Mutational analysis of a nanobody against a putative phage tail fiber protein

The target was a putative tail fiber protein from unclassified Caudoviricetes, possibly a single domain of it: MSVLLKNNARTTLATAISSVDTLIRVRVGHGDMFPTPTKPEEWFPVTIEDESGNIEVCRASLRNGDAISVQRGAEGSQARAFIAGAAVELRLTAGALADLKGMGGAGKLLLNITDAKLEGQ

The starting binder was a nanobody (VHH): QVQLQESGGGLVQPGGSLRLSCTASESISDMSVIGWYRQISGKERELVARILTPLGRYDYSDSVKGRFTITRDNTKNTVYLQMNSLKRGDTAVYYCNAQTLDAYDASQIWGQGTQVTVSS

Backbone model:
Amino acid sequence: MSVLLKNNARTTLATAISSVDTLIRVRVGHGDMFPTPTKPEEWFPVTIEDESGNIEVCRASLRNGDAISVQRGAEGSQARAFIAGAAVELRLTAGALADLKGMGGAGKLLLNITDAKLEGQ
Amino acid sequence: QVQLQESGGGLVQPGGSLRLSCTASESISDMSVIGWYRQISGKERELVARILTPLGRYDYSDSVKGRFTITRDNTKNTVYLQMNSLKRGDTAVYYCNAQTLDAYDASQIWGQGTQVTVSS
């Protein structure tokens, strides 16, 4: 997997979603704040939060304009309904950080100084 | 408006096979996402398999990898789910889902569902 990140991706839901909806829509013109996956391994995290503090983490796989196709209830969160106006943001999640650290699962443990000494020969 | 019609569900013994079909009223070649979800009694609807057309990506849930295969036939506007080595835990209502991420009017459509029962 290859996570995409983009600064200042913050908007709101344009339409309500149920716990089973996998297509979300953000405010008109705000989709461009978010990445556009172009390769099969690319994704970006999406966090939805309402005014009551309910939080769900999703994984986005496709975006066209203001429409984003997601997998719901990611990273130990639970899929639930959200009303229009709920916050929608790209946040650096634990899963996103783990993906960056692993570089797609190859080259683990590249920060060991001992390993660098052994391999730098 | 797009309509989806599932077929092929039924009663099957553990270890058996079924093939589900989902026929769309419009071309499926233009759908950004098309695939299968299931709802096991008492649980939330979950992904089984899907095709992300712009990326050429096929997603399978871990519980079905190696046993289920999603394919499509654009000339028949039909997506199939071949289910092999069925287990009692695969008993569910299976729903077809399609999404268009049109720049002007993105939409999502569900079928009515078809029951699969794995029982001896």

The site comprised target strands bearing Leu23, Ser61, Leu62 and Ser69, with loops at Ser19–Thr22 and Thr38–Pro40. The binder's CDR2 lay against Leu62 and the latter loop, CDR3 reached Thr22, Leu23 and Ser69, and the framework met Ser19, Val20 and Thr22. Numbering is sequential along each chain rather than by an antibody scheme, and all mutations were in the binder. All structures and effects came from a prediction model and may not reflect real binding.

Round 1. The CDR3 mutant Ala103His looked about equal in predicted binding to the current lead, then the starting design. Alanine had grazed target Asn64, whereas histidine rested on Gly65. This contact brought no evident benefit, and alanine was kept.

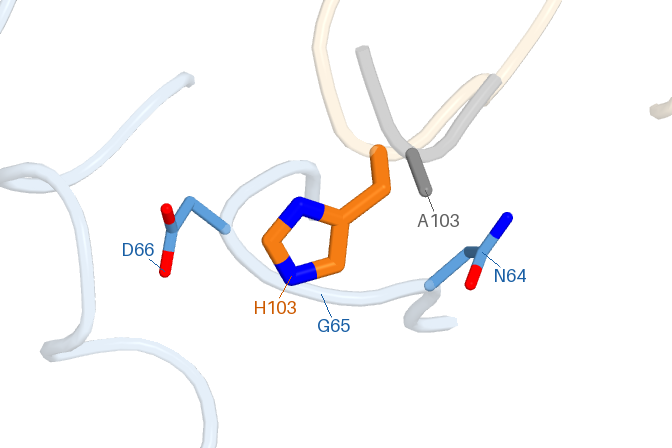
Ala103His near Asn64, Gly65 and Asp66, with the old side chain gray, the new one orange and target residues blue. The close-ups each come from a single predicted structure, whose polar contacts are dashed; the text goes by what most predictions agree on, which may be fewer bonds.

Round 2. Once Val33Thr (CDR1) and Asp105Val (CDR3) were introduced, predicted binding became weaker. Threonine, like valine, only brushed target Leu62 and Ser69, while position 105 lost a marginal contact with target Arg25. Removing a negative charge near that arginine may have mattered, but the mutations could not be assessed separately.

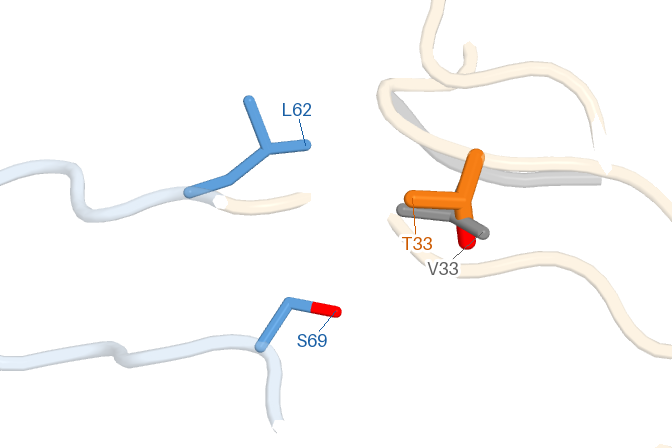
Val33Thr with target Leu62 and Ser69.

Round 3. For predicted binding, Ser32Glu in CDR1 was neutral. Both side chains made only glancing contact with target Leu62, suggesting that this position was peripheral enough to tolerate a charge. Serine stayed.

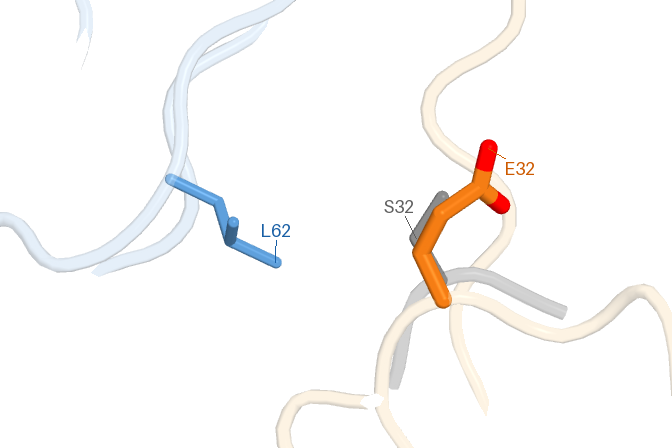
Ser32Glu beside target Leu62.

Round 4. With Pro54Arg in CDR2, the modelled interaction was undermined. Proline had packed against target Leu62, and the mutant could not be placed reliably. A rigid, nonpolar ring plausibly suited that leucine better than a flexible, charged chain.

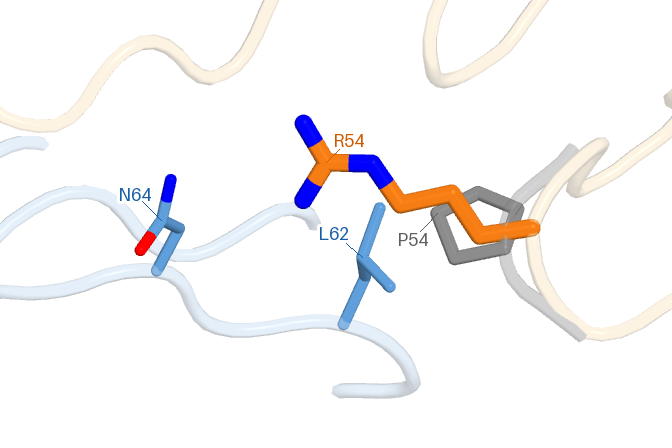
Pro54Arg with target Leu62 and Asn64.

Round 5. The double mutant Leu55Phe (CDR2) and Gln108Asn (CDR3) looked like a large step backward in the prediction. Leu55 had lain against target Thr38, Lys39, Pro40 and Leu62, while Gln108 had hydrogen-bonded to Asp21 and Thr22 and touched Leu23. No dependable binding mode emerged, so crowding by phenylalanine could not be distinguished from the shorter reach of asparagine.

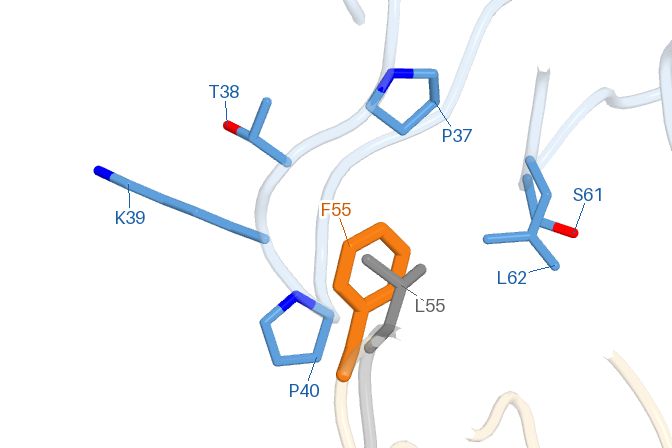
Leu55Phe with target Pro37–Pro40, Ser61 and Leu62.

Round 6. Introducing Leu52Tyr (CDR2) and Leu101Thr (CDR3) gave a much weaker predicted binder, with an uncertain pose. Leu52 had covered target Ser61 and Leu62. Leu101 had packed against Leu23, Leu62 and Ala67, its backbone hydrogen-bonding to Asn64. Both mutations brought hydroxyl groups to largely nonpolar contacts, and either could have been responsible.

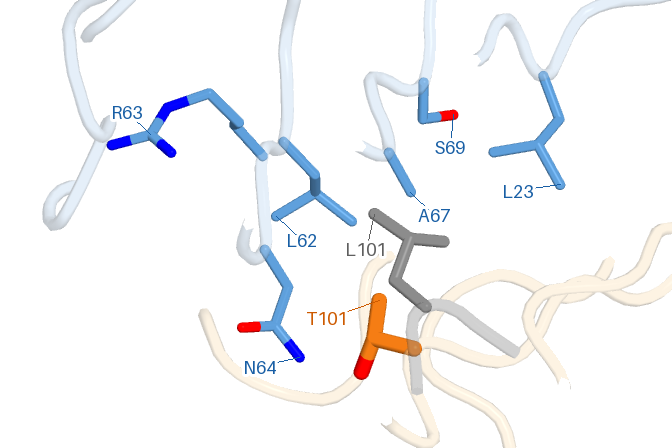
Leu101Thr, laid onto the earlier design's pose, with target Leu23, Leu62–Asn64, Ala67 and Ser69.

Round 7. For predicted binding, Val33Arg together with Leu55Pro was strongly detrimental. Valine's light contact with target Leu62 and Ser69 and leucine's packing on the Thr38–Pro40 loop gave way to an unresolved pose. Arginine may have been too bulky, or a proline directly after binder Pro54 may have distorted CDR2.

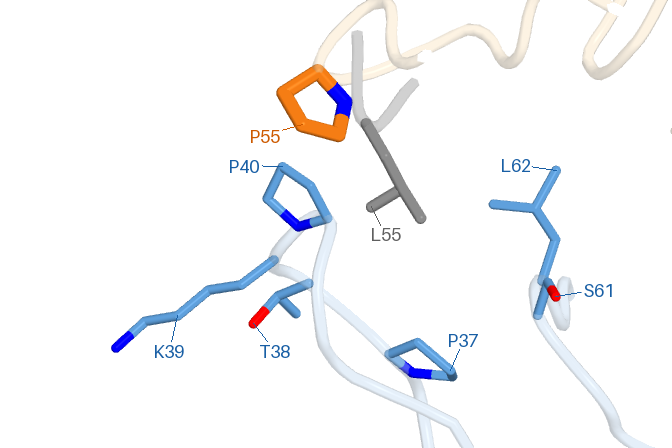
Leu55Pro, laid onto the earlier design's pose, with target Pro37–Pro40, Ser61 and Leu62.

Round 8. Once Leu52Phe was made, the interaction was predicted to weaken. Phenylalanine met target Ser61 and Leu62 just as leucine had, so the contacts alone did not explain the loss. Together with the earlier tyrosine variant, this suggested a poor fit for aromatic rings here.

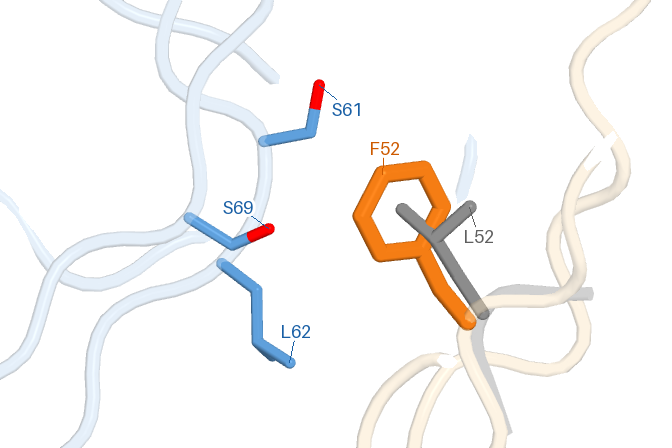
Leu52Phe with target Ser61, Leu62 and Ser69.

Round 9. The Val33Tyr mutant appeared to be a setback for predicted binding. Valine had only skimmed target Leu62 and Ser69, and with tyrosine the model found no convincing arrangement. Sparse contact did not seem to imply room for a large ring.

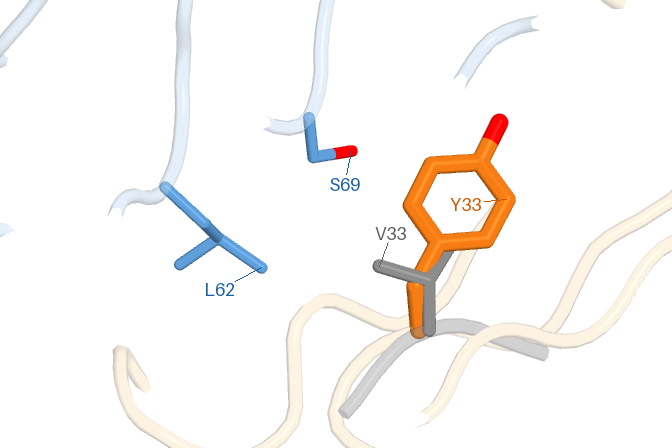
Val33Tyr near target Leu62 and Ser69.

Round 10. With Val33Gln, the nanobody became a weaker binder in the model. Glutamine formed a hydrogen bond to target Ser69, but binder Leu101 lost its packing on target Leu23. The polar gain apparently did not repay the hydrophobic loss, and valine remained.

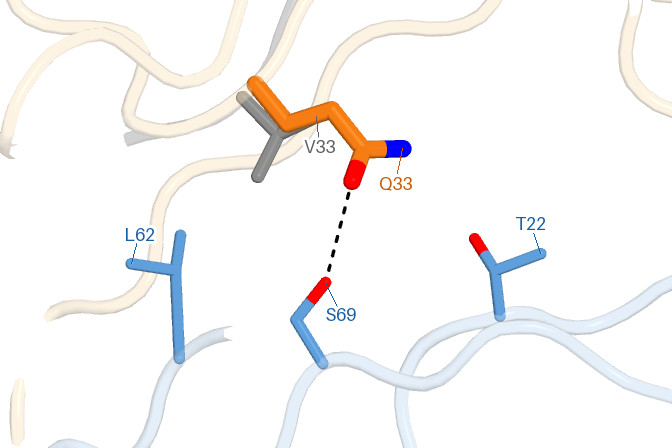
Val33Gln with target Thr22, Leu62 and Ser69.

Round 11. As far as computed binding went, Ala103Ser was neutral. Serine grazed target Asn64 as alanine had, and its hydroxyl gained no hydrogen bond to the target. The current lead was unchanged.

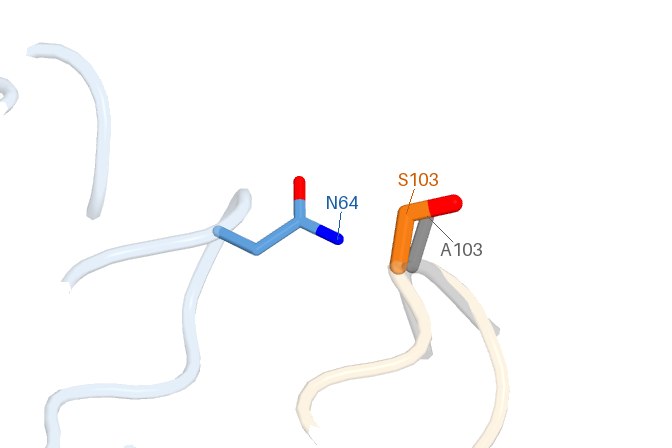
Ala103Ser beside target Asn64.

Round 12. Once Leu55Thr was made, the predicted interaction was strengthened. Threonine kept contact with target Thr38 and Lys39 but gave up Pro40 and Leu62. Binder Arg57 gained packing on target Ser61, while binder Leu52 lost contact with Leu62. A smaller, partly polar side chain may have let CDR2 settle better against the loop. This variant became the current lead.

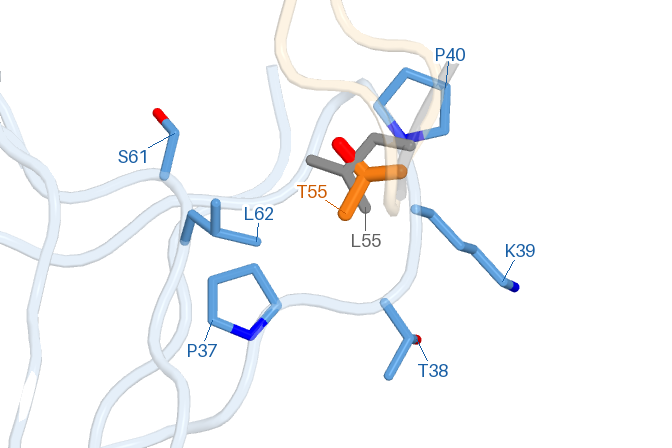
Leu55Thr with target Pro37–Pro40, Ser61 and Leu62.

Round 13. The CDR3 mutant Ser107Ala looked indistinguishable from the current lead in predicted binding. Serine had brushed target Leu23, and alanine also brushed Arg25, while binder Leu101 lost contact with Ser69. The hydroxyl seemed dispensable, but the mutation was not adopted.

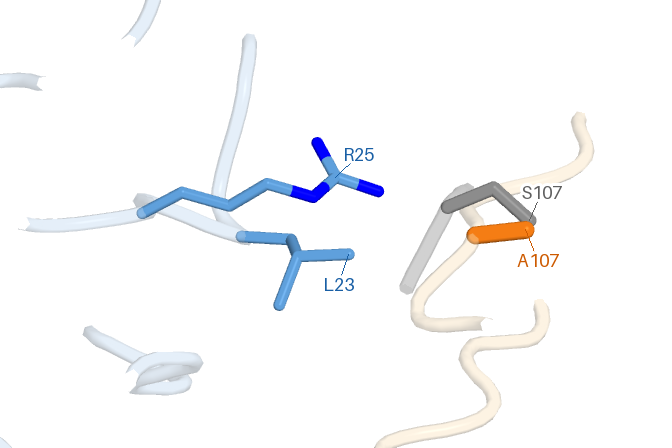
Ser107Ala with target Leu23 and Arg25.

Round 14. After Leu52Ile and Gln108Ser were introduced, the nanobody became a tighter predicted binder. Isoleucine retained target Ser61 and restored contact with Leu62. Serine kept glutamine's packing on Leu23 but not its hydrogen bond to Asp21, and binder Leu101 lost contact with Ser69. Better aliphatic packing was a plausible cause, though neither mutation was tested alone. Both entered the current lead.

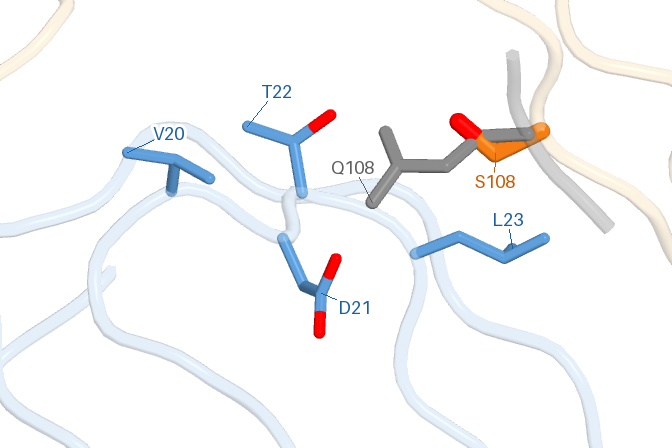
Gln108Ser with target Val20–Leu23.

Round 15. In terms of expected binding, Thr55His was highly detrimental. Histidine added target Pro40 to threonine's contacts with Thr38 and Lys39. In CDR3, Ala106 gained packing on target Leu23 and Leu101 lost it on Arg63. Since leucine had also reached Pro40 and fared worse than threonine, bulk here may have displaced the binder. Threonine was retained.

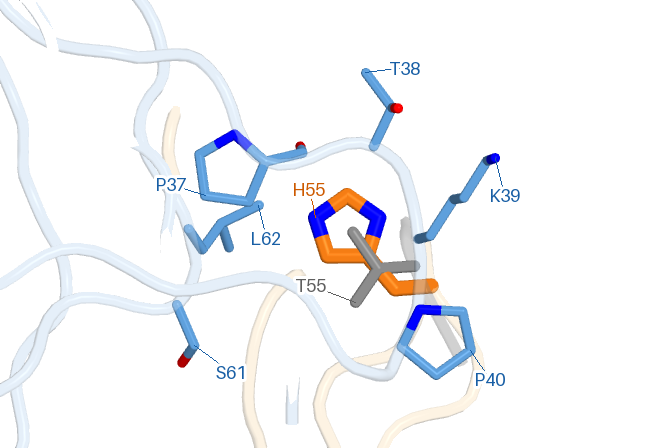
Thr55His with target Pro37–Pro40, Ser61 and Leu62.

Round 16. With Gln99Leu in CDR3, the computed interaction was weakened. Glutamine had hydrogen-bonded to target Thr22 and Ser69, whereas leucine made only faint contact with these and Leu23. Binder Ala106 again gained Leu23, and Leu101 lost Arg63. The target's hydroxyl groups probably needed a polar partner, and glutamine stayed.

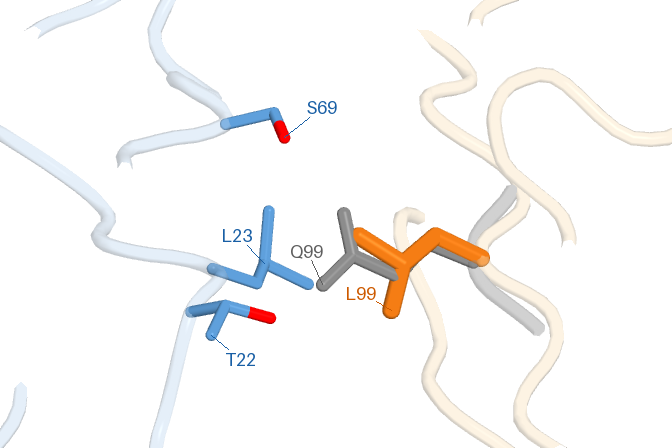
Gln99Leu with target Thr22, Leu23 and Ser69.

Round 17. The Ala103Pro mutant appeared to leave predicted binding about the same. Proline packed on target Asn64, which alanine had only grazed. As with histidine and serine, the position seemed permissive, and alanine was kept.

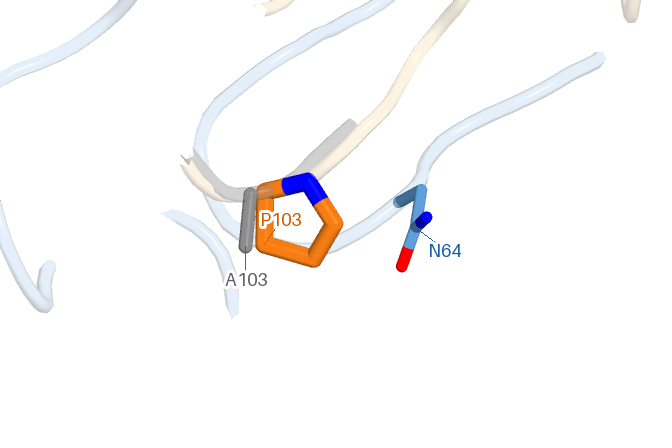
Ala103Pro beside target Asn64.

Round 18. Once Ile34Val was introduced in CDR1, predicted binding became tighter. Neither residue made sustained contact with the target. Elsewhere, binder Arg50 gained packing on target Gln71, and binder Glu44 lost its hydrogen bond to Ser19. The effect was presumably indirect, perhaps through altered packing within the nanobody. The mutation was carried forward.

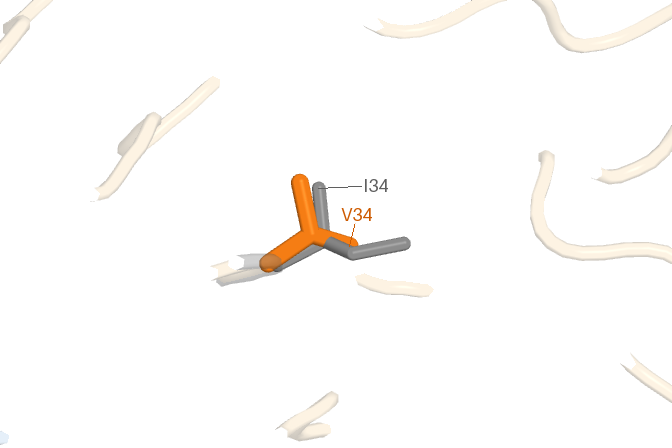
Ile34Val, with no target residue close enough to be drawn.

The best design overall carried Ile34Val, Leu52Ile, Leu55Thr and Gln108Ser. It had a confidently modelled interface and was predicted to bind far better than the starting design: QVQLQESGGGLVQPGGSLRLSCTASESISDMSVVGWYRQISGKERELVARIITPTGRYDYSDSVKGRFTITRDNTKNTVYLQMNSLKRGDTAVYYCNAQTLDAYDASSIWGQGTQVTVSS

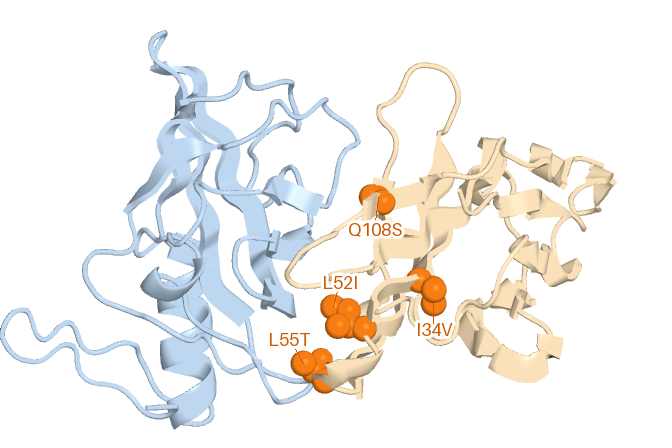
The final complex, with the target pale blue, the binder pale orange and side chains that differ from the start as orange spheres.

The predictions favored compact nonpolar side chains around target Leu23 and Leu62, supplied by binder Ile52, Pro54 and Leu101. They also favored a polar residue at 99, where glutamine bonded to target Thr22 and Ser69, and a small one at 55, where threonine met Thr38 and Lys39. Serine sufficed at 108, against Leu23. Binder Arg57 hydrogen-bonded to target Ser61 and the Pro40 backbone, while Tyr37, Arg45, Leu47 and Arg50 covered Thr22, Val20 and Gln71, although none of these binder positions was varied.

The models preferred valine at 33 and 34 and were indifferent to the mutations tried at 32, 103 and 107. They argued against aromatic rings at 52 and 55, arginine at 54, leucine at 99 and larger side chains at 33. Added contacts alone were a poor guide, and close fit appeared to matter more.